# A minibinder for the tyrosine-protein kinase PtkA

Our target is the tyrosine-protein kinase PtkA, from the Terrabacteria group.

Target sequence: MAYSAAIFDLDGTILNTLEDLWSSVNYALELHGMPKKSHEETRRNLGNGMKFLIEHSVPLTTPESLTQQVLTDFKAHYADHCAETTAPYPGIYELIDALHAHNIRCAVVSNKGDFAVQELVKQYFSGKFDIAVGERESVRRKPAPDMVQAALKSFELTPADCVYIGDSEVDIDTARNTSCDCIVVDWGFRDHDFLREHGATLIVSDTAALLQAILS

Starting binder: KKSREELEKIAKSPVNAFKEGSEEGIEQLAKLFNLTEEEKKEFKRLAKEDFIKLDEILQKLIDKNA

Backbone model:
């Protein structure tokens, strides 16, 4: 069955954003006298939105009002620093171009704050996505189906016409909740075995395999 | 035996209840980590005076029990 659209997660799927996220997390933690987090600790906490990331980065005992201050400072720093080391994974541009050549439309749906999604898509993917949306207060974040359903509605497509591509358990659940087929990449922020344990049925390890899976 | 990540996840609900002033929260933490009455008093003091030090103690308890 040929798909008419591919919907991509951003972080850990098409952009390697870990270093810039880690830098801004630790900037905000340090501003409040809190212990720094490692790359590995930060990596494990990606995919569930910025509030989740900060809640799992501050000490467990941190008062809620202070956690909100850290989140605010993180967002402010990240807005100015989100594109310092961030880069597409190898083969992503070629993949998107090949999808366009097969008349497959592309969208980004991310739990990353919408301000950062718009900036990163503009900088790295100008003109390559018909739709790019991140987390907003007025829209339920993934794994709720709402963000993907809005993209499908904008494309005038059904879930059967679409494939969802992501790198985490949040993406597996999102595809299930939207009734889209799911292709999982193992080059992002979760290990291959972790993805299998969380219900991934089709895992690919490079963009050539991903293209092949989308076109088959 | 639970991993570090699993044990930290289990501790989160009692910690949140404790931060909200719940006596049940401190009792749940005491049960989870076998805290003495003196340790419970110290937890209550640190929650008011030094939440970062309280977190350091909790992380050590999590490590010990993982």
């Amino acid at each position: 069955m040929a798909y008419s659209a591919a919907i991509f997660d951003l972080d850990g799927t098409i952009l390697n954003t870990l270093e810039d996220l880690w830098s801004s997390v630790n900037y905000a933690l340090e501003l409040h006298g809190m212990p720094k987090k490692s790359h590995e600790e930060t990596r494990r906490n990606l995919g569930n939105g910025m509030k989740f990331l900060i809640e799992h980065s501050v000490p467990l005992t941190t008062p809620e009002s202070l956690t909100q201050q850290v989140l605010t400072d993180f967002k402010a720093h990240y807005a100015d620093h989100c594109a310092e080391t961030t880069a597409p994974y190898p083969g992503i541009y070629e993949l998107i171009d090949a999808l366009h050549a097969h008349n497959i439309r592309c969208a980004v749906v991310s739990n990353k704050g919408d301000f950062a999604v718009q900036e990163l898509v503009k900088q790295y993917f100008s003109g390559k996505f018909d739709i790019a949306v991140g987390e907003r207060e007025s829209v339920r974040r993934k794994p709720a189906p709402d963000m993907v359903q809005a993209a499908l509605k904008s494309f005038e497509l059904t879930p059967a016409d679409c494939v969802y591509i992501g790198d985490s358990e949040v993406d597996i659940d999102t595809a299930r909740n939207t009734s889209c087929d799911c292709i999982v990449v193992d080059w992002g922020f979760r290990d291959h075995d972790f993805l299998r344990e969380h219900g991934a049925t089709l895992i690919v390890s490079d963009t050539a395999a991903l293209l092949q899976a989308i076109l088959s | 035996k639970k991993s570090r990540e699993e044990l930290e996840k289990i501790a989160k609900s009692p910690v949140n209840a404790f931060k909200e002033g719940s006596e049940e929260g401190i009792e749940q933490l005491a049960k989870l980590f076998n805290l003495t009455e003196e340790e419970k008093k110290e937890f209550k003091r640190l929650a008011k005076e030094d939440f970062i030090k309280l977190d350091e103690i909790l992380q050590k308890l999590i490590d010990k029990n993982a």

Every structure and binding effect here comes from calculation, not experiment.

## Design 1: p.Phe51Leu

We begin in binder helix 4, replacing Phe51 with leucine. Phe51 rests against target Met34, Thr61, Thr62, Pro63 and Leu66, and its backbone hydrogen-bonds to Thr61.

Predicted affinity is far lower than for the starting binder, which remains our reference. The calculation finds no reliable binding arrangement. Leucine is still hydrophobic, but probably cannot cover this patch as a broad ring does.

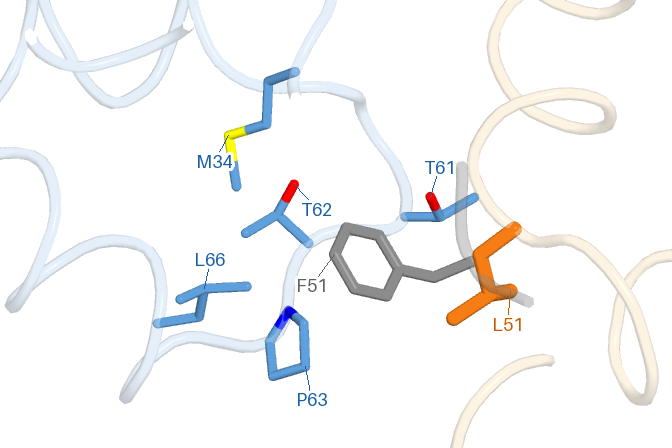
Binder p.Phe51Leu, with the old side chain gray, the new one orange, and target Met34, Thr61, Thr62, Pro63 and Leu66 blue. In every panel, a dashed line is a polar contact in that particular model; the text follows the consensus of the predictions, so the two can differ.

## Design 2: p.Lys12Asp

In binder helix 1, Lys12 lies against target His56 and hydrogen-bonds to it. Aspartate shortens the side chain and reverses its charge.

This design is expected to be a weaker binder than the reference. Its placement is uncertain, though aspartate may simply lack the reach to meet the target.

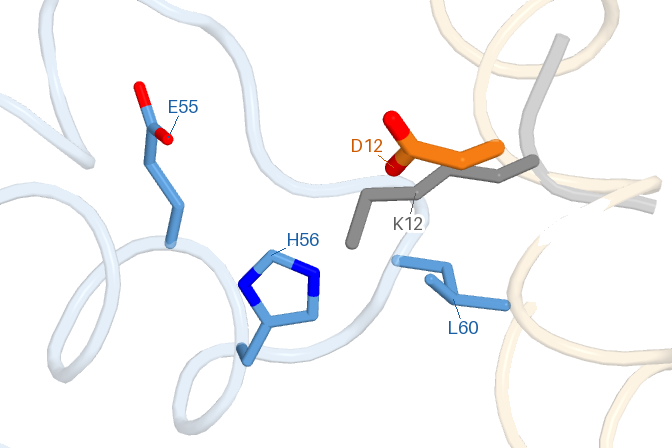
Binder p.Lys12Asp beside target Glu55, His56 and Leu60.

## Design 3: p.Glu5Gln, p.Glu8Phe and p.Lys12Gln

Now three charged residues of binder helix 1 become neutral. Glu5 forms a salt bridge with target Arg44, Glu8 touches target Leu60, and Lys12 hydrogen-bonds to target His56.

The calculation strongly disfavors the combination, and no dependable complex emerges. Losing the salt bridge or adding a bulky ring could matter, but we cannot separate the three effects.

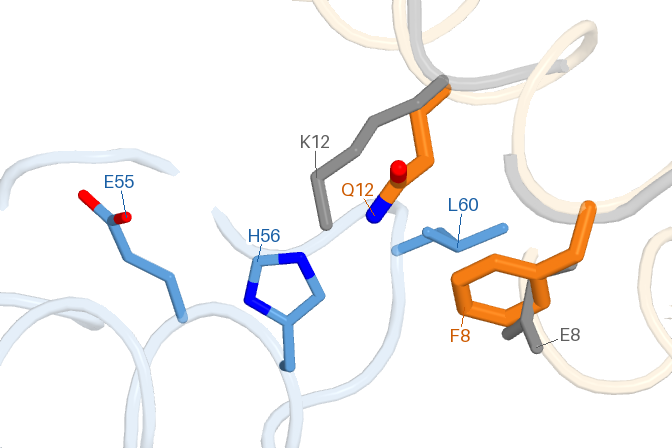
Binder p.Glu8Phe and p.Lys12Gln, overlaid on the reference pose, near target Glu55, His56 and Leu60.

## Design 4: p.Asp55Trp

Binder Asp55, in helix 4, sits against target Pro59 and Thr61 and hydrogen-bonds to the backbone of Leu60 between them. Here it becomes tryptophan.

The substitution is expected to hurt, so the reference stands. The new contacts are unresolved. A carboxylate can accept a hydrogen bond from a backbone amide, a role the much larger indole is unlikely to fill.

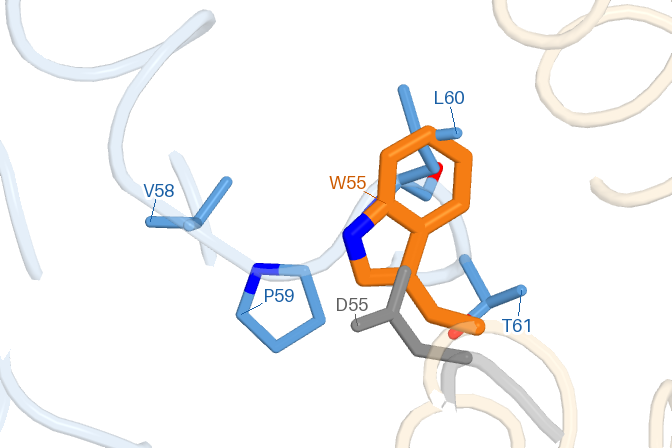
Binder p.Asp55Trp, overlaid on the reference pose, with target Val58, Pro59, Leu60 and Thr61.

## Design 5: p.Phe51Thr

We return to binder Phe51, on the patch around target Met34, Pro63 and Leu66, this time with small, polar threonine.

We get a design expected to be a much weaker binder than the reference, with no settled position on the target. Threonine and leucine differ in polarity, so their shared lack of a ring is the likelier explanation.

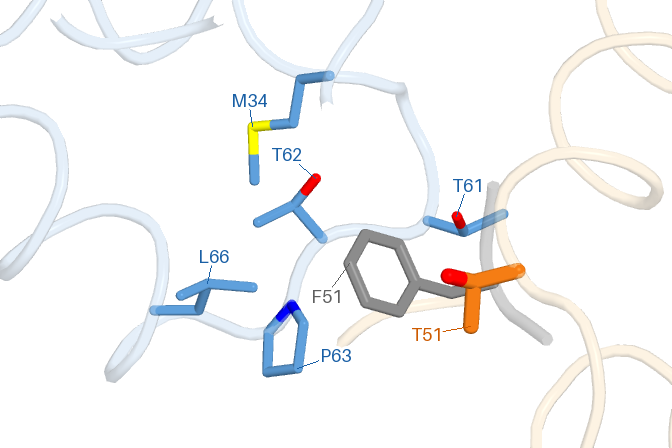
Binder p.Phe51Thr with target Met34, Thr61, Thr62, Pro63 and Leu66.

## Design 6: p.Glu8Tyr

Binder Glu8, which leans on target Leu60 from helix 1, now changes on its own, to tyrosine.

Predicted affinity falls far below that of the reference, and the binder cannot be placed with confidence. A ring beside leucine sounds reasonable, but there may be too little room, or the charge may matter. Either reading also fits the earlier design containing p.Glu8Phe.

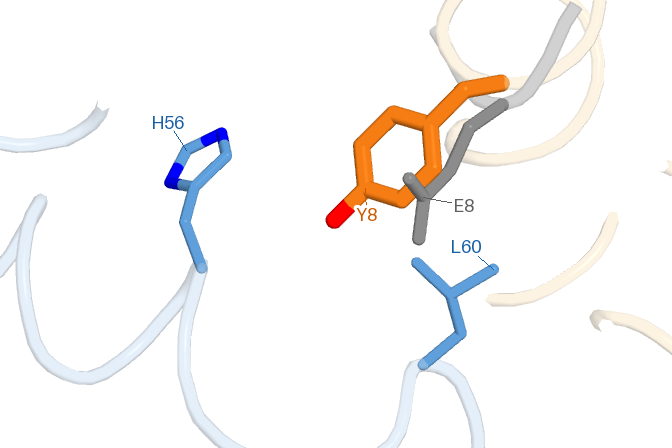
Binder p.Glu8Tyr, overlaid on the reference pose, near target His56 and Leu60.

## Design 7: p.Leu58Met

In binder helix 4, Leu58 only grazes target Thr61. Methionine is similarly hydrophobic, but unbranched and more flexible.

The calculation disfavors it relative to the reference. We have no trustworthy geometry for this design, and so slight an original contact does not explain the loss.

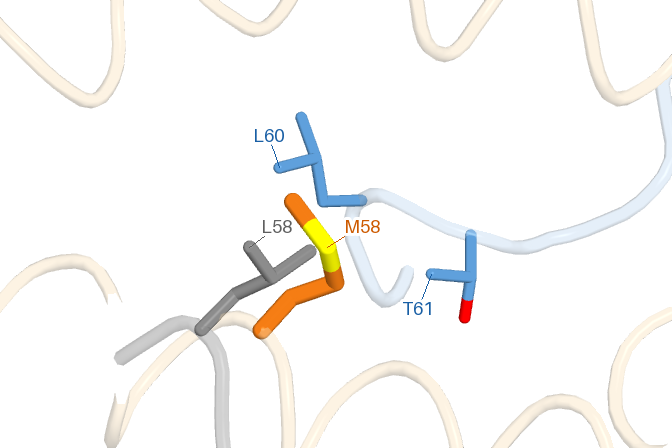
Binder p.Leu58Met beside target Leu60 and Thr61.

## Design 8: p.Gln59Tyr

One residue along, binder Gln59 just brushes target Leu60. We replace it with tyrosine.

This is expected to hurt considerably, leaving the starting binder as the reference. No clear binding mode appears. Perhaps a rigid ring fits poorly at this edge, but the contacts cannot tell us.

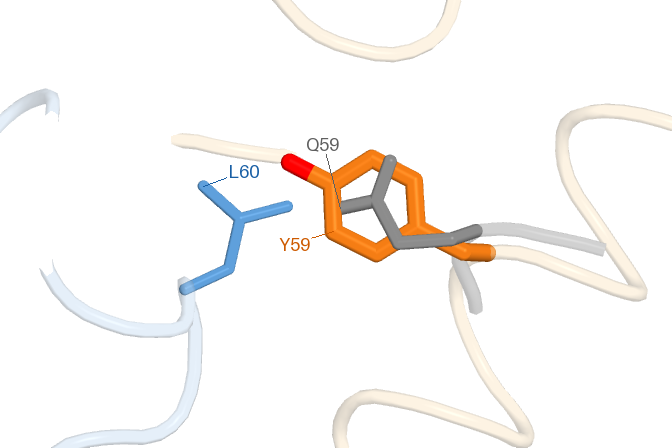
Binder p.Gln59Tyr next to target Leu60.

## Design 9: p.Pro14Ala, p.Lys19Ala and p.Phe51Tyr

Two residues of binder helix 1 become alanine. Pro14 has no stable target contact, while Lys19 touches target Thr61 and Thr62 and hydrogen-bonds to the target backbone at Leu60 and Thr62. Meanwhile binder Phe51, on its largely hydrophobic patch, gains a hydroxyl.

Predicted affinity is higher, and all three substitutions enter the new reference. Tyr51 keeps the packing and backbone hydrogen bond of phenylalanine, supporting the idea that the ring matters. Neither alanine steadily engages the target, and binder Val15 loses contact with target Leu60. Removing proline might steady the helix, but the contacts do not account for the gain, and no single substitution can take the credit.

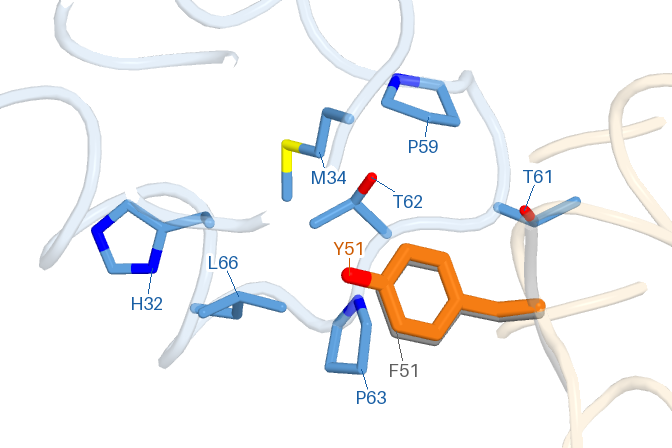
Binder p.Phe51Tyr among target His32, Met34, Pro59, Thr61, Thr62, Pro63 and Leu66.

## Design 10: p.Asn16Gln

Binder Asn16, in helix 1, makes no lasting contact with the target. Glutamine carries the same amide on a side chain one methylene longer.

The calculation favors this design, which becomes the reference. Gln16 hydrogen-bonds to the backbone of target Thr62, so the extra length probably brings the amide within reach of the loop.

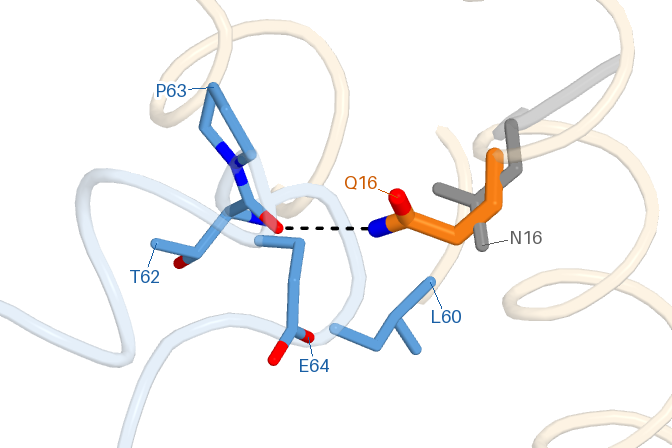
Binder p.Asn16Gln with target Leu60, Thr62, Pro63 and Glu64.

## Design 11: p.Ile52Val, p.Leu54Arg and p.Asp55Ala

These substitutions all lie in binder helix 4. Ile52 touches target Met34, Leu54 touches target Thr61, and Asp55 meets target Pro59 and Thr61 while hydrogen-bonding to the Leu60 backbone.

Together they are expected to give a far weaker binder, so we keep the reference. The bound arrangement is uncertain. Alanine cannot make the side-chain hydrogen bond, arginine puts charge at a packing position, and valine offers less surface. Any of these could contribute.

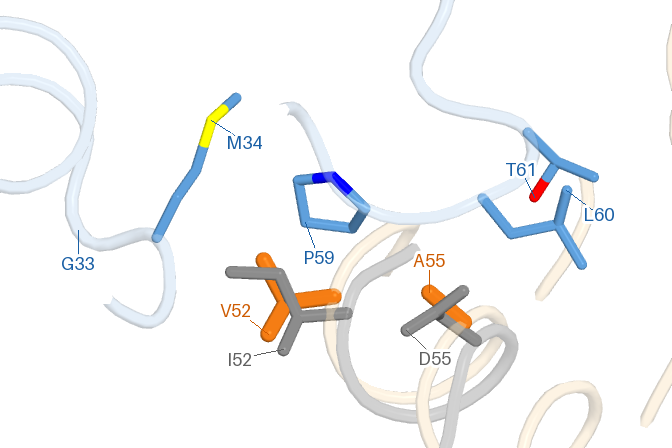
Binder p.Asp55Ala and p.Ile52Val with target Gly33, Met34, Pro59, Leu60 and Thr61.

## Design 12: p.Lys12Val, p.Leu54Thr and p.Asp55Thr

In the current reference, binder Lys12 lies against target Leu60, while binder Leu54 and Asp55 hold the target loop from Pro59 to Thr61. All three receive short, beta-branched side chains.

Predicted affinity is much lower than for the reference, and the model offers no convincing complex. Such residues tend to suit helices poorly, so the cause could be weakened helices, lost loop contacts or both.

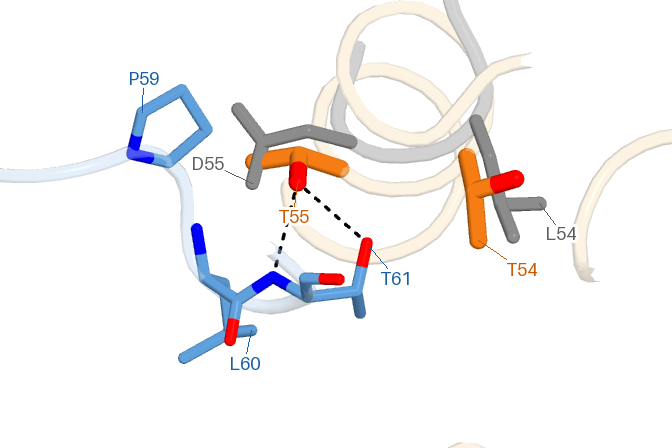
Binder p.Asp55Thr and p.Leu54Thr beside target Pro59, Leu60 and Thr61.

## Design 13: p.Gln59Arg

Binder Gln59, with its glancing contact to target Leu60, now becomes arginine.

The substitution is expected to hurt and is not kept. Arg59 does pack against target Leu60, but it also brings a positive charge close to target Lys37. That repulsion plausibly outweighs the packing, although it cannot explain the earlier loss with neutral tyrosine. Both results would fit a position that tolerates extra bulk poorly.

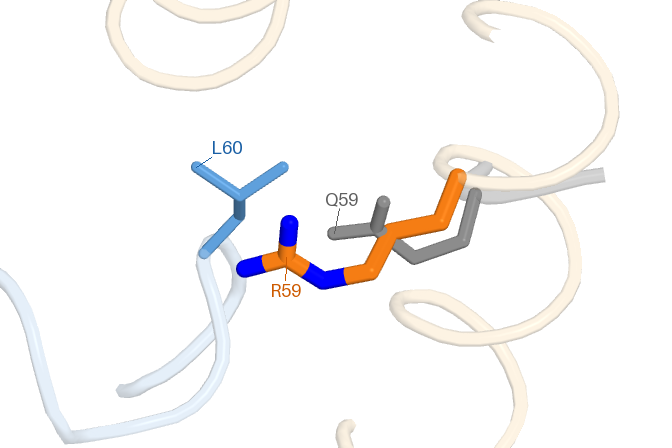
Binder p.Gln59Arg next to target Leu60.

## Design 14: p.Ala19Tyr

Binder position 19, originally lysine, is now an alanine with no consistent target contact. We put tyrosine there.

This design is expected to be a stronger binder and takes over as the reference. Tyr19 hydrogen-bonds to the backbone of target Thr61 and rests on target Pro63, while binder Gln16 gains a hydrogen bond to the backbone of target Glu64. Tyrosine likely suits this loop by offering both a flat face for proline and a polar tip for exposed backbone.

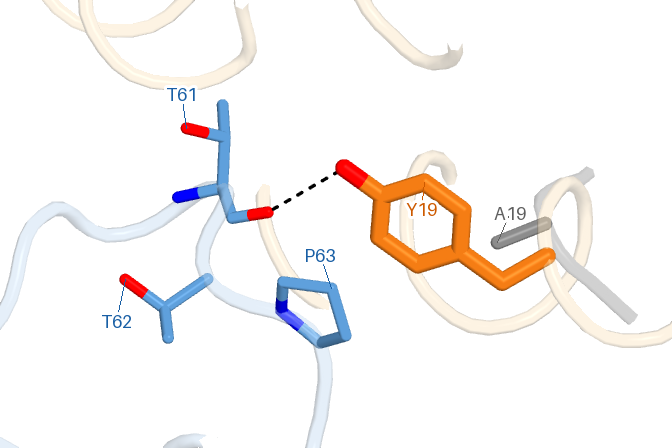
Binder p.Ala19Tyr with target Thr61, Thr62 and Pro63.

## Design 15: p.Gln16Arg, p.Tyr51Ser and p.Leu54Thr

Here both contacting helices change. Binder Gln16 hydrogen-bonds to the target backbone at Thr62 and Glu64, Tyr51 covers the patch around target Met34, and Leu54 touches target Thr61.

The combination is heavily disfavored by the calculation, and the reference stays. Arg16 only skims target Glu64. Ser51 keeps its backbone hydrogen bond to target Thr61 but none of the ring's packing, and Thr54 still touches that threonine. Elsewhere, binder Tyr19 loses its hydrogen bond and packing, and binder Asp55 loses its contact with target Thr61, although binder Leu58 gains one with target Leu60. The missing ring is a plausible contributor, given the earlier substitutions at 51, but it is not isolated here.

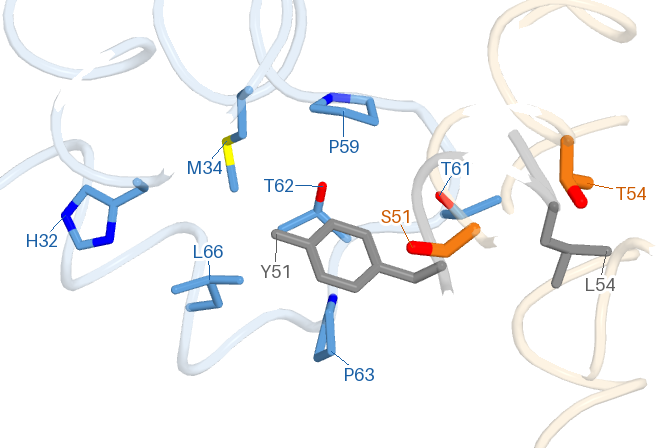
Binder p.Tyr51Ser and p.Leu54Thr among target His32, Met34, Pro59, Thr61, Thr62, Pro63 and Leu66.

## What PtkA asks of a binder

The best design overall is design 14, with predicted affinity far higher than at the start and a confidently modelled interface. Relative to the starting binder, it carries p.Pro14Ala, p.Asn16Gln, p.Lys19Tyr and p.Phe51Tyr.

Final binder: KKSREELEKIAKSAVQAFYEGSEEGIEQLAKLFNLTEEEKKEFKRLAKEDYIKLDEILQKLIDKNA

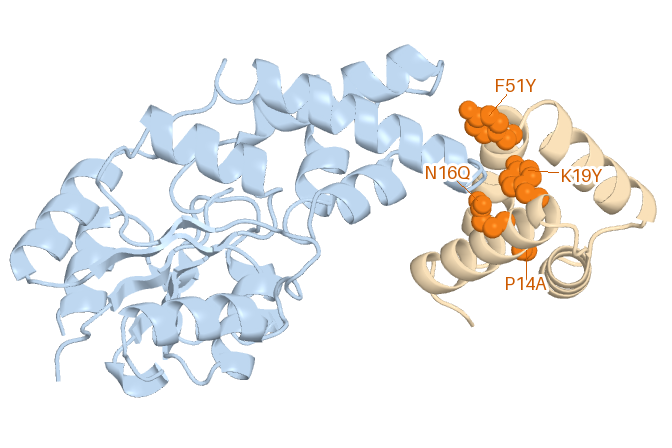
The whole final complex, with the target pale blue, the binder pale orange and side chains that differ from the start as orange spheres.

The predictions favor a binder that holds the target loop from Pro59 to Pro63 with helices 1 and 4. On helix 4, they favor an aromatic ring at position 51, spanning that loop and target Met34 and Leu66. Around it, the best design keeps hydrophobic Ile52 and Leu54, now against target Pro35 and Thr61 respectively, though neither is varied alone. Compact, polar Asp55 meets the backbone of target Leu60.

On helix 1, the predictions favor side chains that reach the target's exposed backbone: glutamine at 16, and tyrosine at 19, which also covers target Pro63. Binder Glu8 and Val15 add packing against target Leu60 and Thr61, respectively.

The calculations advise against smaller, nonaromatic residues at binder position 51, aspartate at 12, methionine at 58, and arginine at 59, near target Lys37. They also disfavor the rings tried at 8, 55 and 59. Among the positions explored, aromatic side chains are favored only at 19 and 51, where both rest on target Pro63.